Scientist: The target is tRNA(adenine(34)) deaminase: MDLKDYLENVTIKRSENKRESWDEYFKKIAKIIAERSTCTHRKVGAVIVKDKRILATGYNQPPSGFPHCDEIGCIRDDLGIPSGRNQEICYGLHAEQNALMQAAKFGISTEGATMYVTHKPCSVCARLIINAGIKRVVYIEGYPDPLTDFFFGKCEIEVEGDENR

The starting minibinder is: GRRELIRKFNALMDELDEAAERSGNVEEESRAYAEIIENNEDFGPLLADQAARLRRVRTEDEFYRVMAEIQMAYFEELQ

Predicted starting complex, target first:
Amino acid sequence: MDLKDYLENVTIKRSENKRESWDEYFKKIAKIIAERSTCTHRKVGAVIVKDKRILATGYNQPPSGFPHCDEIGCIRDDLGIPSGRNQEICYGLHAEQNALMQAAKFGISTEGATMYVTHKPCSVCARLIINAGIKRVVYIEGYPDPLTDFFFGKCEIEVEGDENR
Amino acid sequence: GRRELIRKFNALMDELDEAAERSGNVEEESRAYAEIIENNEDFGPLLADQAARLRRVRTEDEFYRVMAEIQMAYFEELQ
Repeated sequence: MDLKDYLENVTIKRSENKRESWDEYFKKIAKIIAERSTCTHRKVGAVIVKDKRILATGYNQPPSGFPHCDEIGCIRDDLGIPSGRNQEICYGLHAEQNALMQAAKFGISTEGATMYVTHKPCSVCARLIINAGIKRVVYIEGYPDPLTDFFFGKCEIEVEGDENR
Repeated sequence: GRRELIRKFNALMDELDEAAERSGNVEEESRAYAEIIENNEDFGPLLADQAARLRRVRTEDEFYRVMAEIQMAYFEELQ
């Protein structure tokens, strides 16, 4: 290998060996945060970041001081509520909501931040995210939600994520 | 109070970032992190278990898990 080939290869090799992008890093942190959820159906995690620092984290869970769903049981299961119906009937707050409330409890502004979340926000969370001053949302998976898309589009929120069918 | 604890944790994270810049792989990075954390007067005791785990990290996924736990332990300290 001559010097020119070496220099080209060493540069490419070192670039390929760098840690994953910050977006990939924080998406993985959000997935790990989601594992803390005690929900028996879907575990969601959220991480709010600014200037590469995590400002707050959240996962879906009941309010502080309330029993976890793996202890008290899922109210949706107990009432026989079908998947996708009456989603407001749930003891848990969404991961996005819990992350925003953690930032509020700490007295930390989320203005200009990015939220990484494992699942596409619902329209209620989208509105909270907008009013929290968050400018970018990165989600890993989710189903189409036209109202969420409408709010994020109208309010010029940068959105990245893969939608499921 | 909380403001001071936040500043101290961000300073710790700045030290970790600097060590990461000098590291060639995740194993070197994780061991440098462990040493910095262990010697930190404010967070060494709180994060002792995480620092010990960082010394044994061999993969990026292990590293991400410990870093998430560090973050959660710090937030629990903030209340």

All structures and effects on binding here are computed, and none has been measured.

Rate the binder change p.Phe75Leu: helps, hurts, or neutral?

Colleague: Hurts badly, by prediction. Phe75, on binder helix 4, lies against the target's Ile54, Leu55, Ala56, Thr57, Gln102 and Phe106. With leucine, no reliable complex emerges. The smaller side chain may fill this largely hydrophobic patch too loosely in this design, so the start remains the parent sequence.

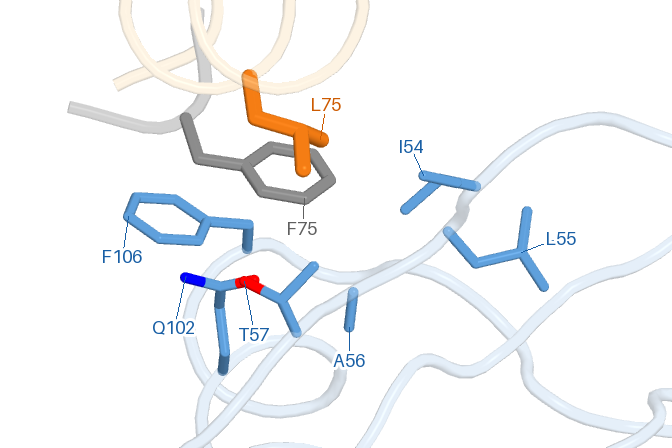
Binder p.Phe75Leu, old side chain gray and new orange, with target Ile54 to Thr57, Gln102 and Phe106 in blue. These views use one predicted model apiece and draw its polar contacts as dashes; a bond that most other predictions lack is treated as absent in the text.

Scientist: Does binding get worse or better with p.Tyr64Arg?

Colleague: Much worse, the prediction says. Tyr64, also on binder helix 4, hydrogen-bonds to target Glu20 and rests against target Tyr25 and Lys28. The variant's placement is uncertain, but arginine plausibly loses the ring's packing and brings positive charge near that lysine.

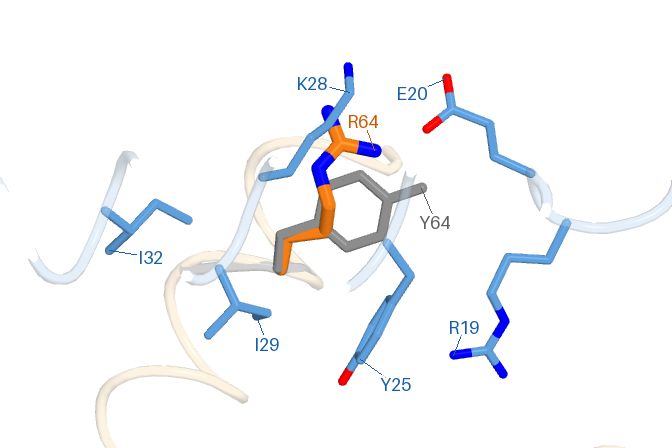
Binder p.Tyr64Arg, overlaid on the parent's pose, near target Glu20, Tyr25 and Lys28.

Scientist: How would you describe the impact of p.Arg2Glu?

Colleague: Negative, as modelled. Arg2, on binder helix 1, hydrogen-bonds to the backbone of target Lys105. Glutamate only grazes target Phe106, and its inability to donate that bond probably explains the decline.

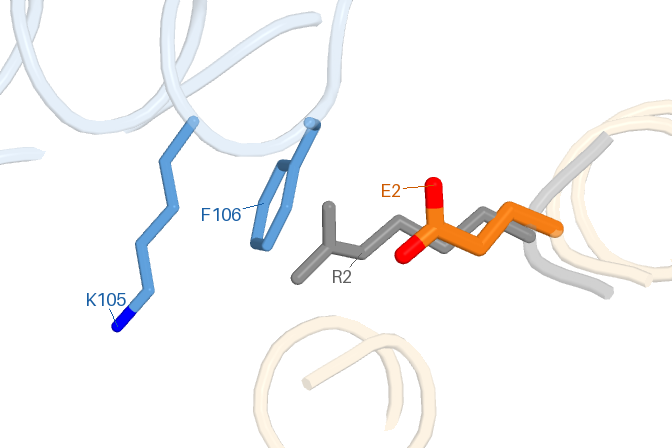
Binder p.Arg2Glu beside target Lys105 and Phe106.

Scientist: Is p.Asn10Tyr/p.Phe75Lys an upgrade or a downgrade?

Colleague: A large predicted downgrade, with no dependable binding arrangement. Binder Asn10 only brushes target Arg53, whereas Phe75 covers the hydrophobic patch. Burying a charged lysine there could be costly, though the two changes cannot be separated.

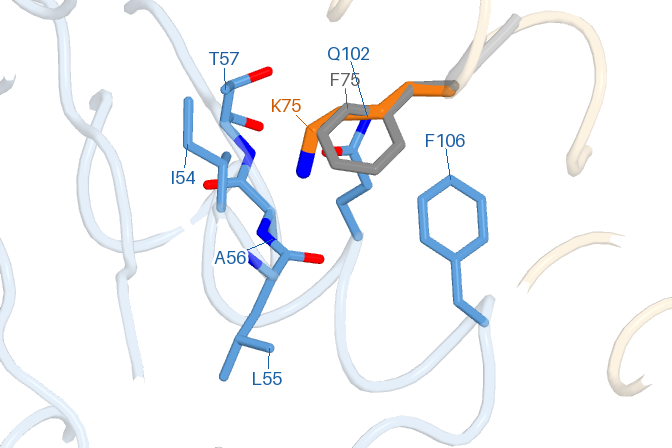
Binder p.Phe75Lys, overlaid on the parent's pose, with target Ile54 to Thr57, Gln102 and Phe106.

Scientist: Compared with the parent sequence, does p.Phe75Trp improve binding?

Colleague: No, predicted binding declines sharply, and the binder cannot be placed reliably. Tryptophan is still aromatic, but its double ring may be too bulky between the target's strand and Phe106.

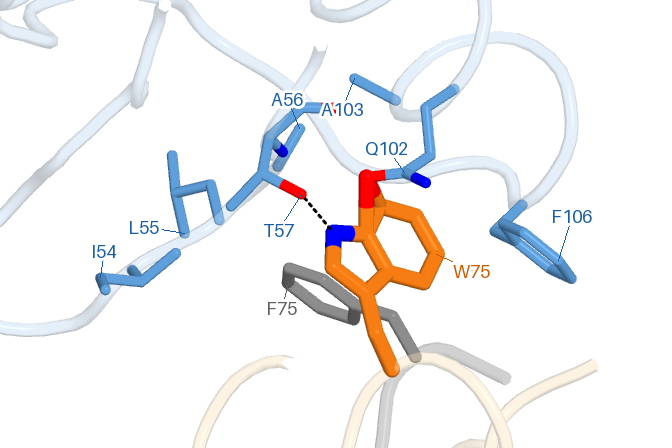
Binder p.Phe75Trp with target Ile54 to Thr57, Gln102, Ala103 and Phe106.

Scientist: After p.Glu29Met/p.Leu78Phe, does binding go down?

Colleague: Yes, it is expected to fall steeply. In the parent sequence, Glu29 on helix 2 forms a salt bridge with target Arg19, and Leu78 on helix 4 touches target Phe106. Methionine removes the charge and phenylalanine adds bulk. Either could be responsible, and no trustworthy complex distinguishes them.

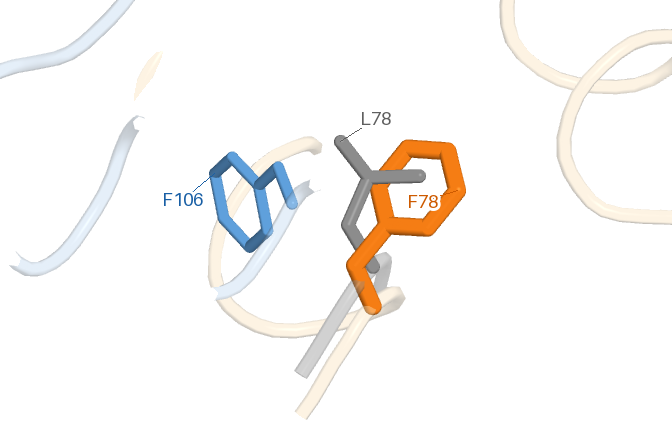
Binder p.Leu78Phe, overlaid on the parent's pose, beside target Phe106.

Scientist: Rate p.Gln71Tyr/p.Met72Leu: helps, hurts, or neutral?

Colleague: Helps, by prediction, and both changes enter the parent sequence. These helix 4 positions keep their target partners: Ile54 for position 71, and Ile33 and Arg36 for position 72. The contacts alone therefore don't explain the gain. Tyrosine's broad ring or leucine's lower flexibility might improve the fit, but neither change is isolated.

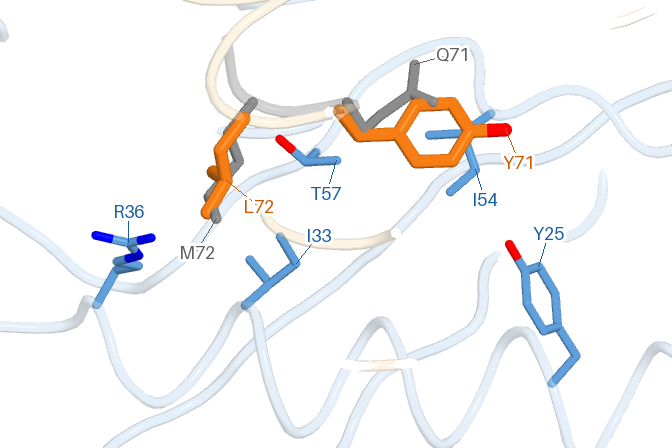
Binder p.Gln71Tyr/p.Met72Leu with target Tyr25, Ile33, Arg36, Ile54 and Thr57.

Scientist: Does binding get worse or better with p.Arg65Lys?

Colleague: Worse, as computed. Both side chains reach from binder helix 4 to target Ile32, but only arginine forms a salt bridge with target Glu35. Lysine keeps the charge, so arginine's reach and forked tip probably matter.

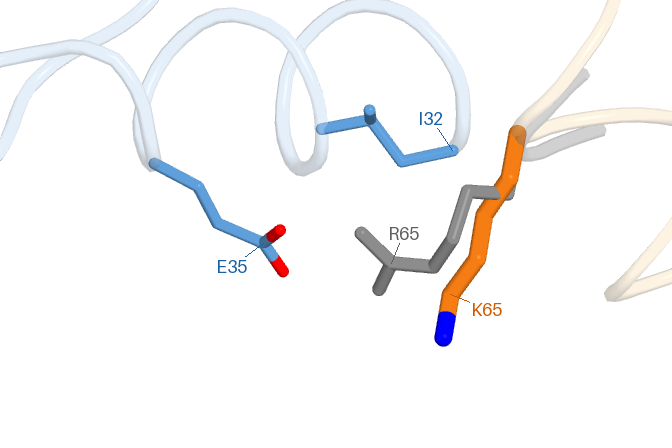
Binder p.Arg65Lys beside target Ile32 and Glu35.

Scientist: How would you describe the impact of p.Phe75Leu on the current parent sequence?

Colleague: Positive, according to the prediction, and it is carried forward. Leucine keeps target Ala56, Thr57 and Phe106 while giving up Ile54, Leu55 and Gln102. Elsewhere, binder Asn10 settles against target Arg53, and binder Tyr33 and Tyr71 gain hydrogen bonds to target Arg19 and Tyr25, respectively.

The same change is very damaging in the starting design, so its effect depends on its neighbours. With Tyr71 and Leu72 about a helical turn away, a smaller residue may let the binder seat itself differently.

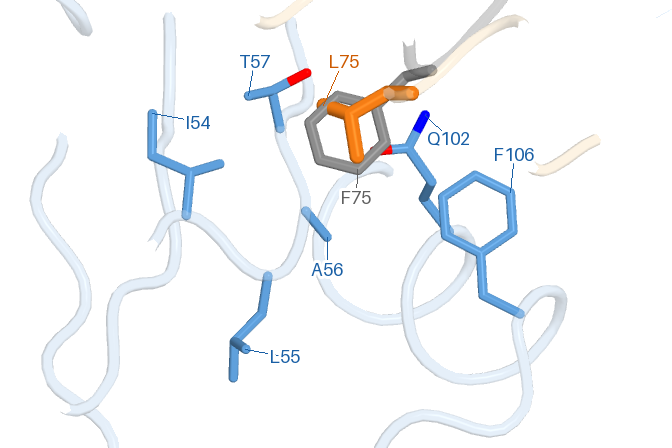
Binder p.Phe75Leu with target Ile54 to Thr57, Gln102 and Phe106.

Scientist: Is p.Arg2Asp an upgrade or a downgrade?

Colleague: A major downgrade in predicted binding. Binder Arg2 bonds to the target's Lys105 backbone and now also leans on its Phe106, while aspartate makes no lasting contact. Binder Tyr71 also loses its hydrogen bond to target Tyr25 and its packing against Tyr25 and Ile29, suggesting that the arginine helps position the wider interface.

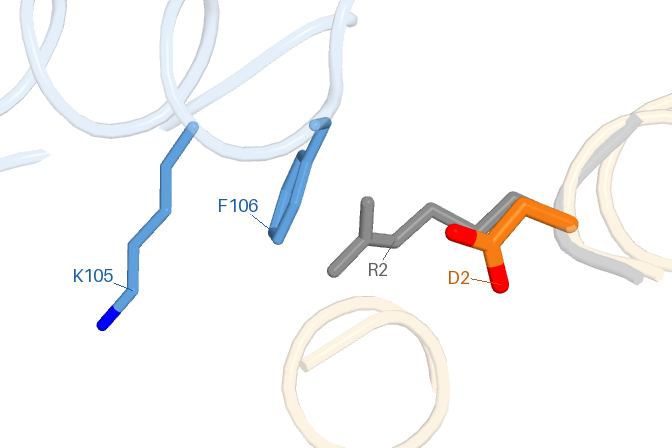
Binder p.Arg2Asp beside target Lys105 and Phe106.

Scientist: Compared with the parent sequence, does p.Met13Arg improve binding?

Colleague: No, computed binding declines greatly, leaving no credible pose. Met13, on binder helix 1, lies against target Arg53, which forms salt bridges with binder Asp14 and Asp17. Another arginine would probably repel Arg53 and disturb that cluster.

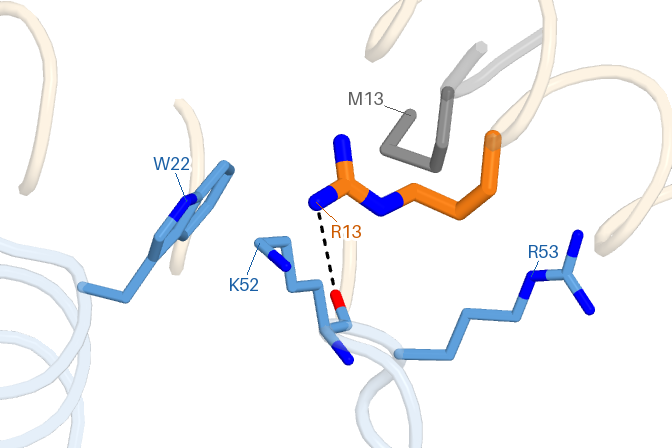
Binder p.Met13Arg with target Trp22, Lys52 and Arg53.

Scientist: After p.Asn25Tyr/p.Tyr64Glu, does binding go down?

Colleague: Yes, a long way, as modelled. Binder loop position 25 goes from no stable contact to skimming target Arg14. Binder Glu64 still touches target Tyr25 and Lys28, and both it and binder Asp61 gain salt bridges to that lysine. However, Glu64 sits near the target's negative Glu20, even as binder Glu60 moves away from it. Binder Asn10 and Tyr33 also lose their holds on target Arg53 and Arg19. The new salt bridges apparently cannot compensate, though neither change can be blamed alone.

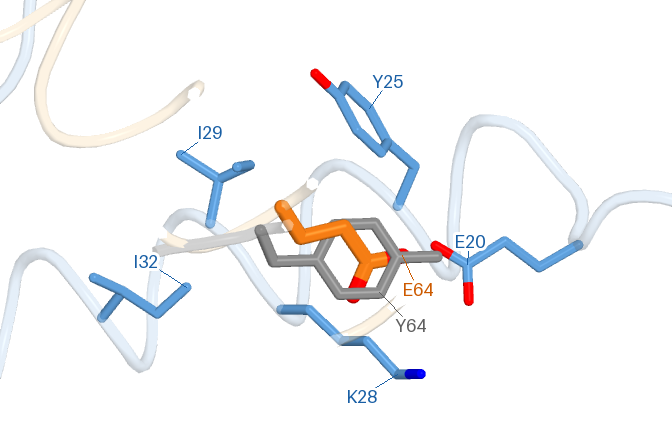
Binder p.Tyr64Glu with target Glu20, Tyr25, Lys28, Ile29 and Ile32.

Scientist: Rate p.Asp17Glu/p.Arg65Ser: helps, hurts, or neutral?

Colleague: Hurts severely, by prediction, and the binder's position becomes uncertain. Binder Asp17 pairs with target Arg53, and the longer glutamate might misalign that bridge. Serine is probably too short to replace binder Arg65 against target Ile32, and has no charge for Glu35. Either or both could contribute.

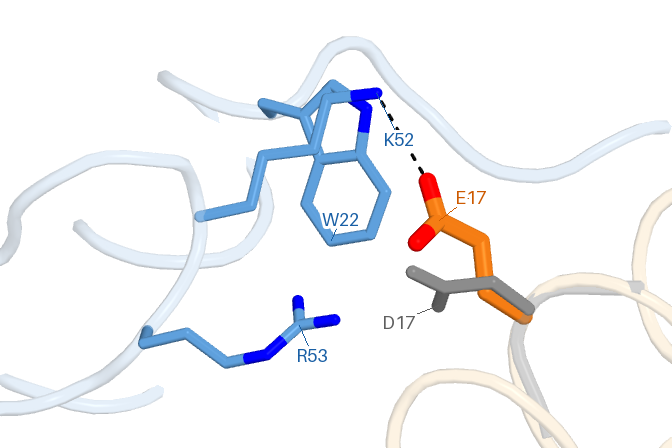
Binder p.Asp17Glu with target Trp22, Lys52 and Arg53.

Scientist: Does binding get worse or better with p.Tyr74Phe?

Colleague: Far worse, in the prediction. Tyr74, on binder helix 4, only just reaches target Ile54, and phenylalanine has no persistent contact. That hardly explains so large a drop. Binder Tyr71 loses its contacts with target Tyr25 and Ile29, however, so the missing hydroxyl may matter indirectly.

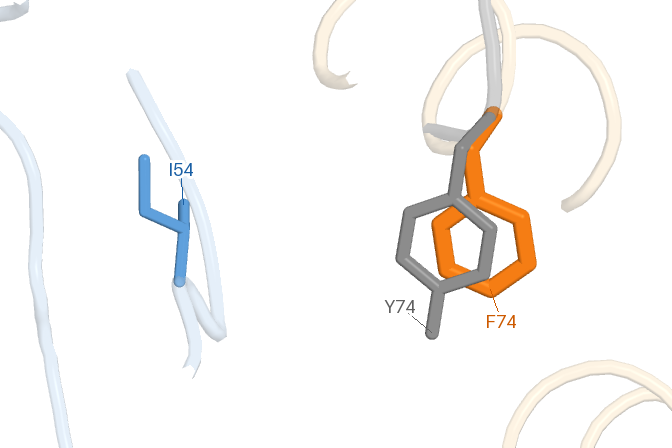
Binder p.Tyr74Phe beside target Ile54.

Scientist: Is p.Leu75Val an upgrade or a downgrade?

Colleague: A large computed downgrade. Valine keeps target Phe106 and picks up Gln102 but loses Ala56 and Thr57, while binder Tyr71 stops packing against target Tyr25. Valine is probably too short to reach the strand, and its branching near the backbone suits a helix less well.

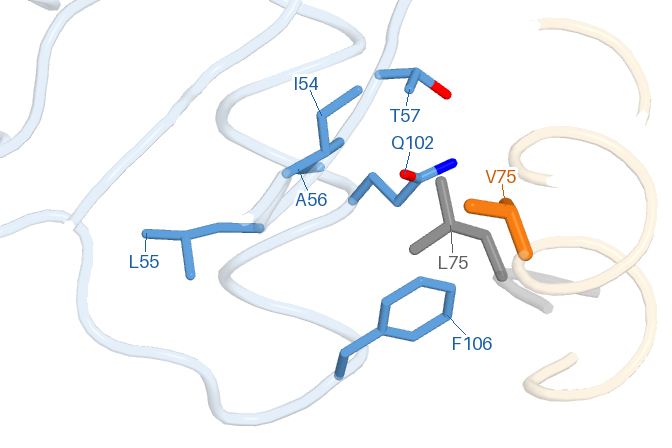
Binder p.Leu75Val with target Ile54 to Thr57, Gln102 and Phe106.

Scientist: Which design is best overall?

Colleague: The p.Gln71Tyr/p.Met72Leu/p.Phe75Leu variant, predicted to be far better than the start: GRRELIRKFNALMDELDEAAERSGNVEEESRAYAEIIENNEDFGPLLADQAARLRRVRTEDEFYRVMAEIYLAYLEELQ

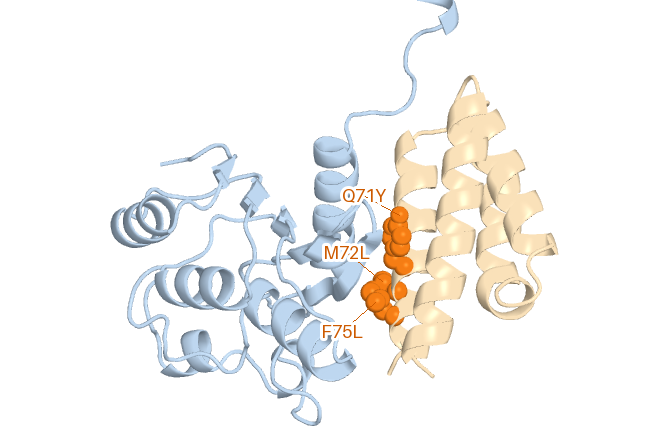
The final complex, target pale blue and binder pale orange, with side chains that differ from the start as orange spheres.

Scientist: What does this target want from a binder?

Colleague: The predictions favor a closely fitted helix 4, with Tyr71 against target Tyr25, Ile29 and Ile54, Leu72 against target Ile33 and Arg36, and Leu75 between the target's strand and Phe106. Leucine beats phenylalanine there only alongside the other two changes. On the same helix, they favor Tyr64 for its ring and hydrogen bond, Arg65 for reaching target Glu35, and Tyr74 despite its scant contact.

Around that core, they favor binder Arg2 donating to the target backbone, and Met13, Asp14 and Asp17 offering nonpolar surface and negative charge to target Arg53. Binder Glu29 and Tyr33 hold target Arg19, although neither is tested alone.

They disfavor acidic residues at binder position 2, arginine at 13 or 64, lysine at 65 and, in the backgrounds tried, bulky tryptophan or short valine at 75.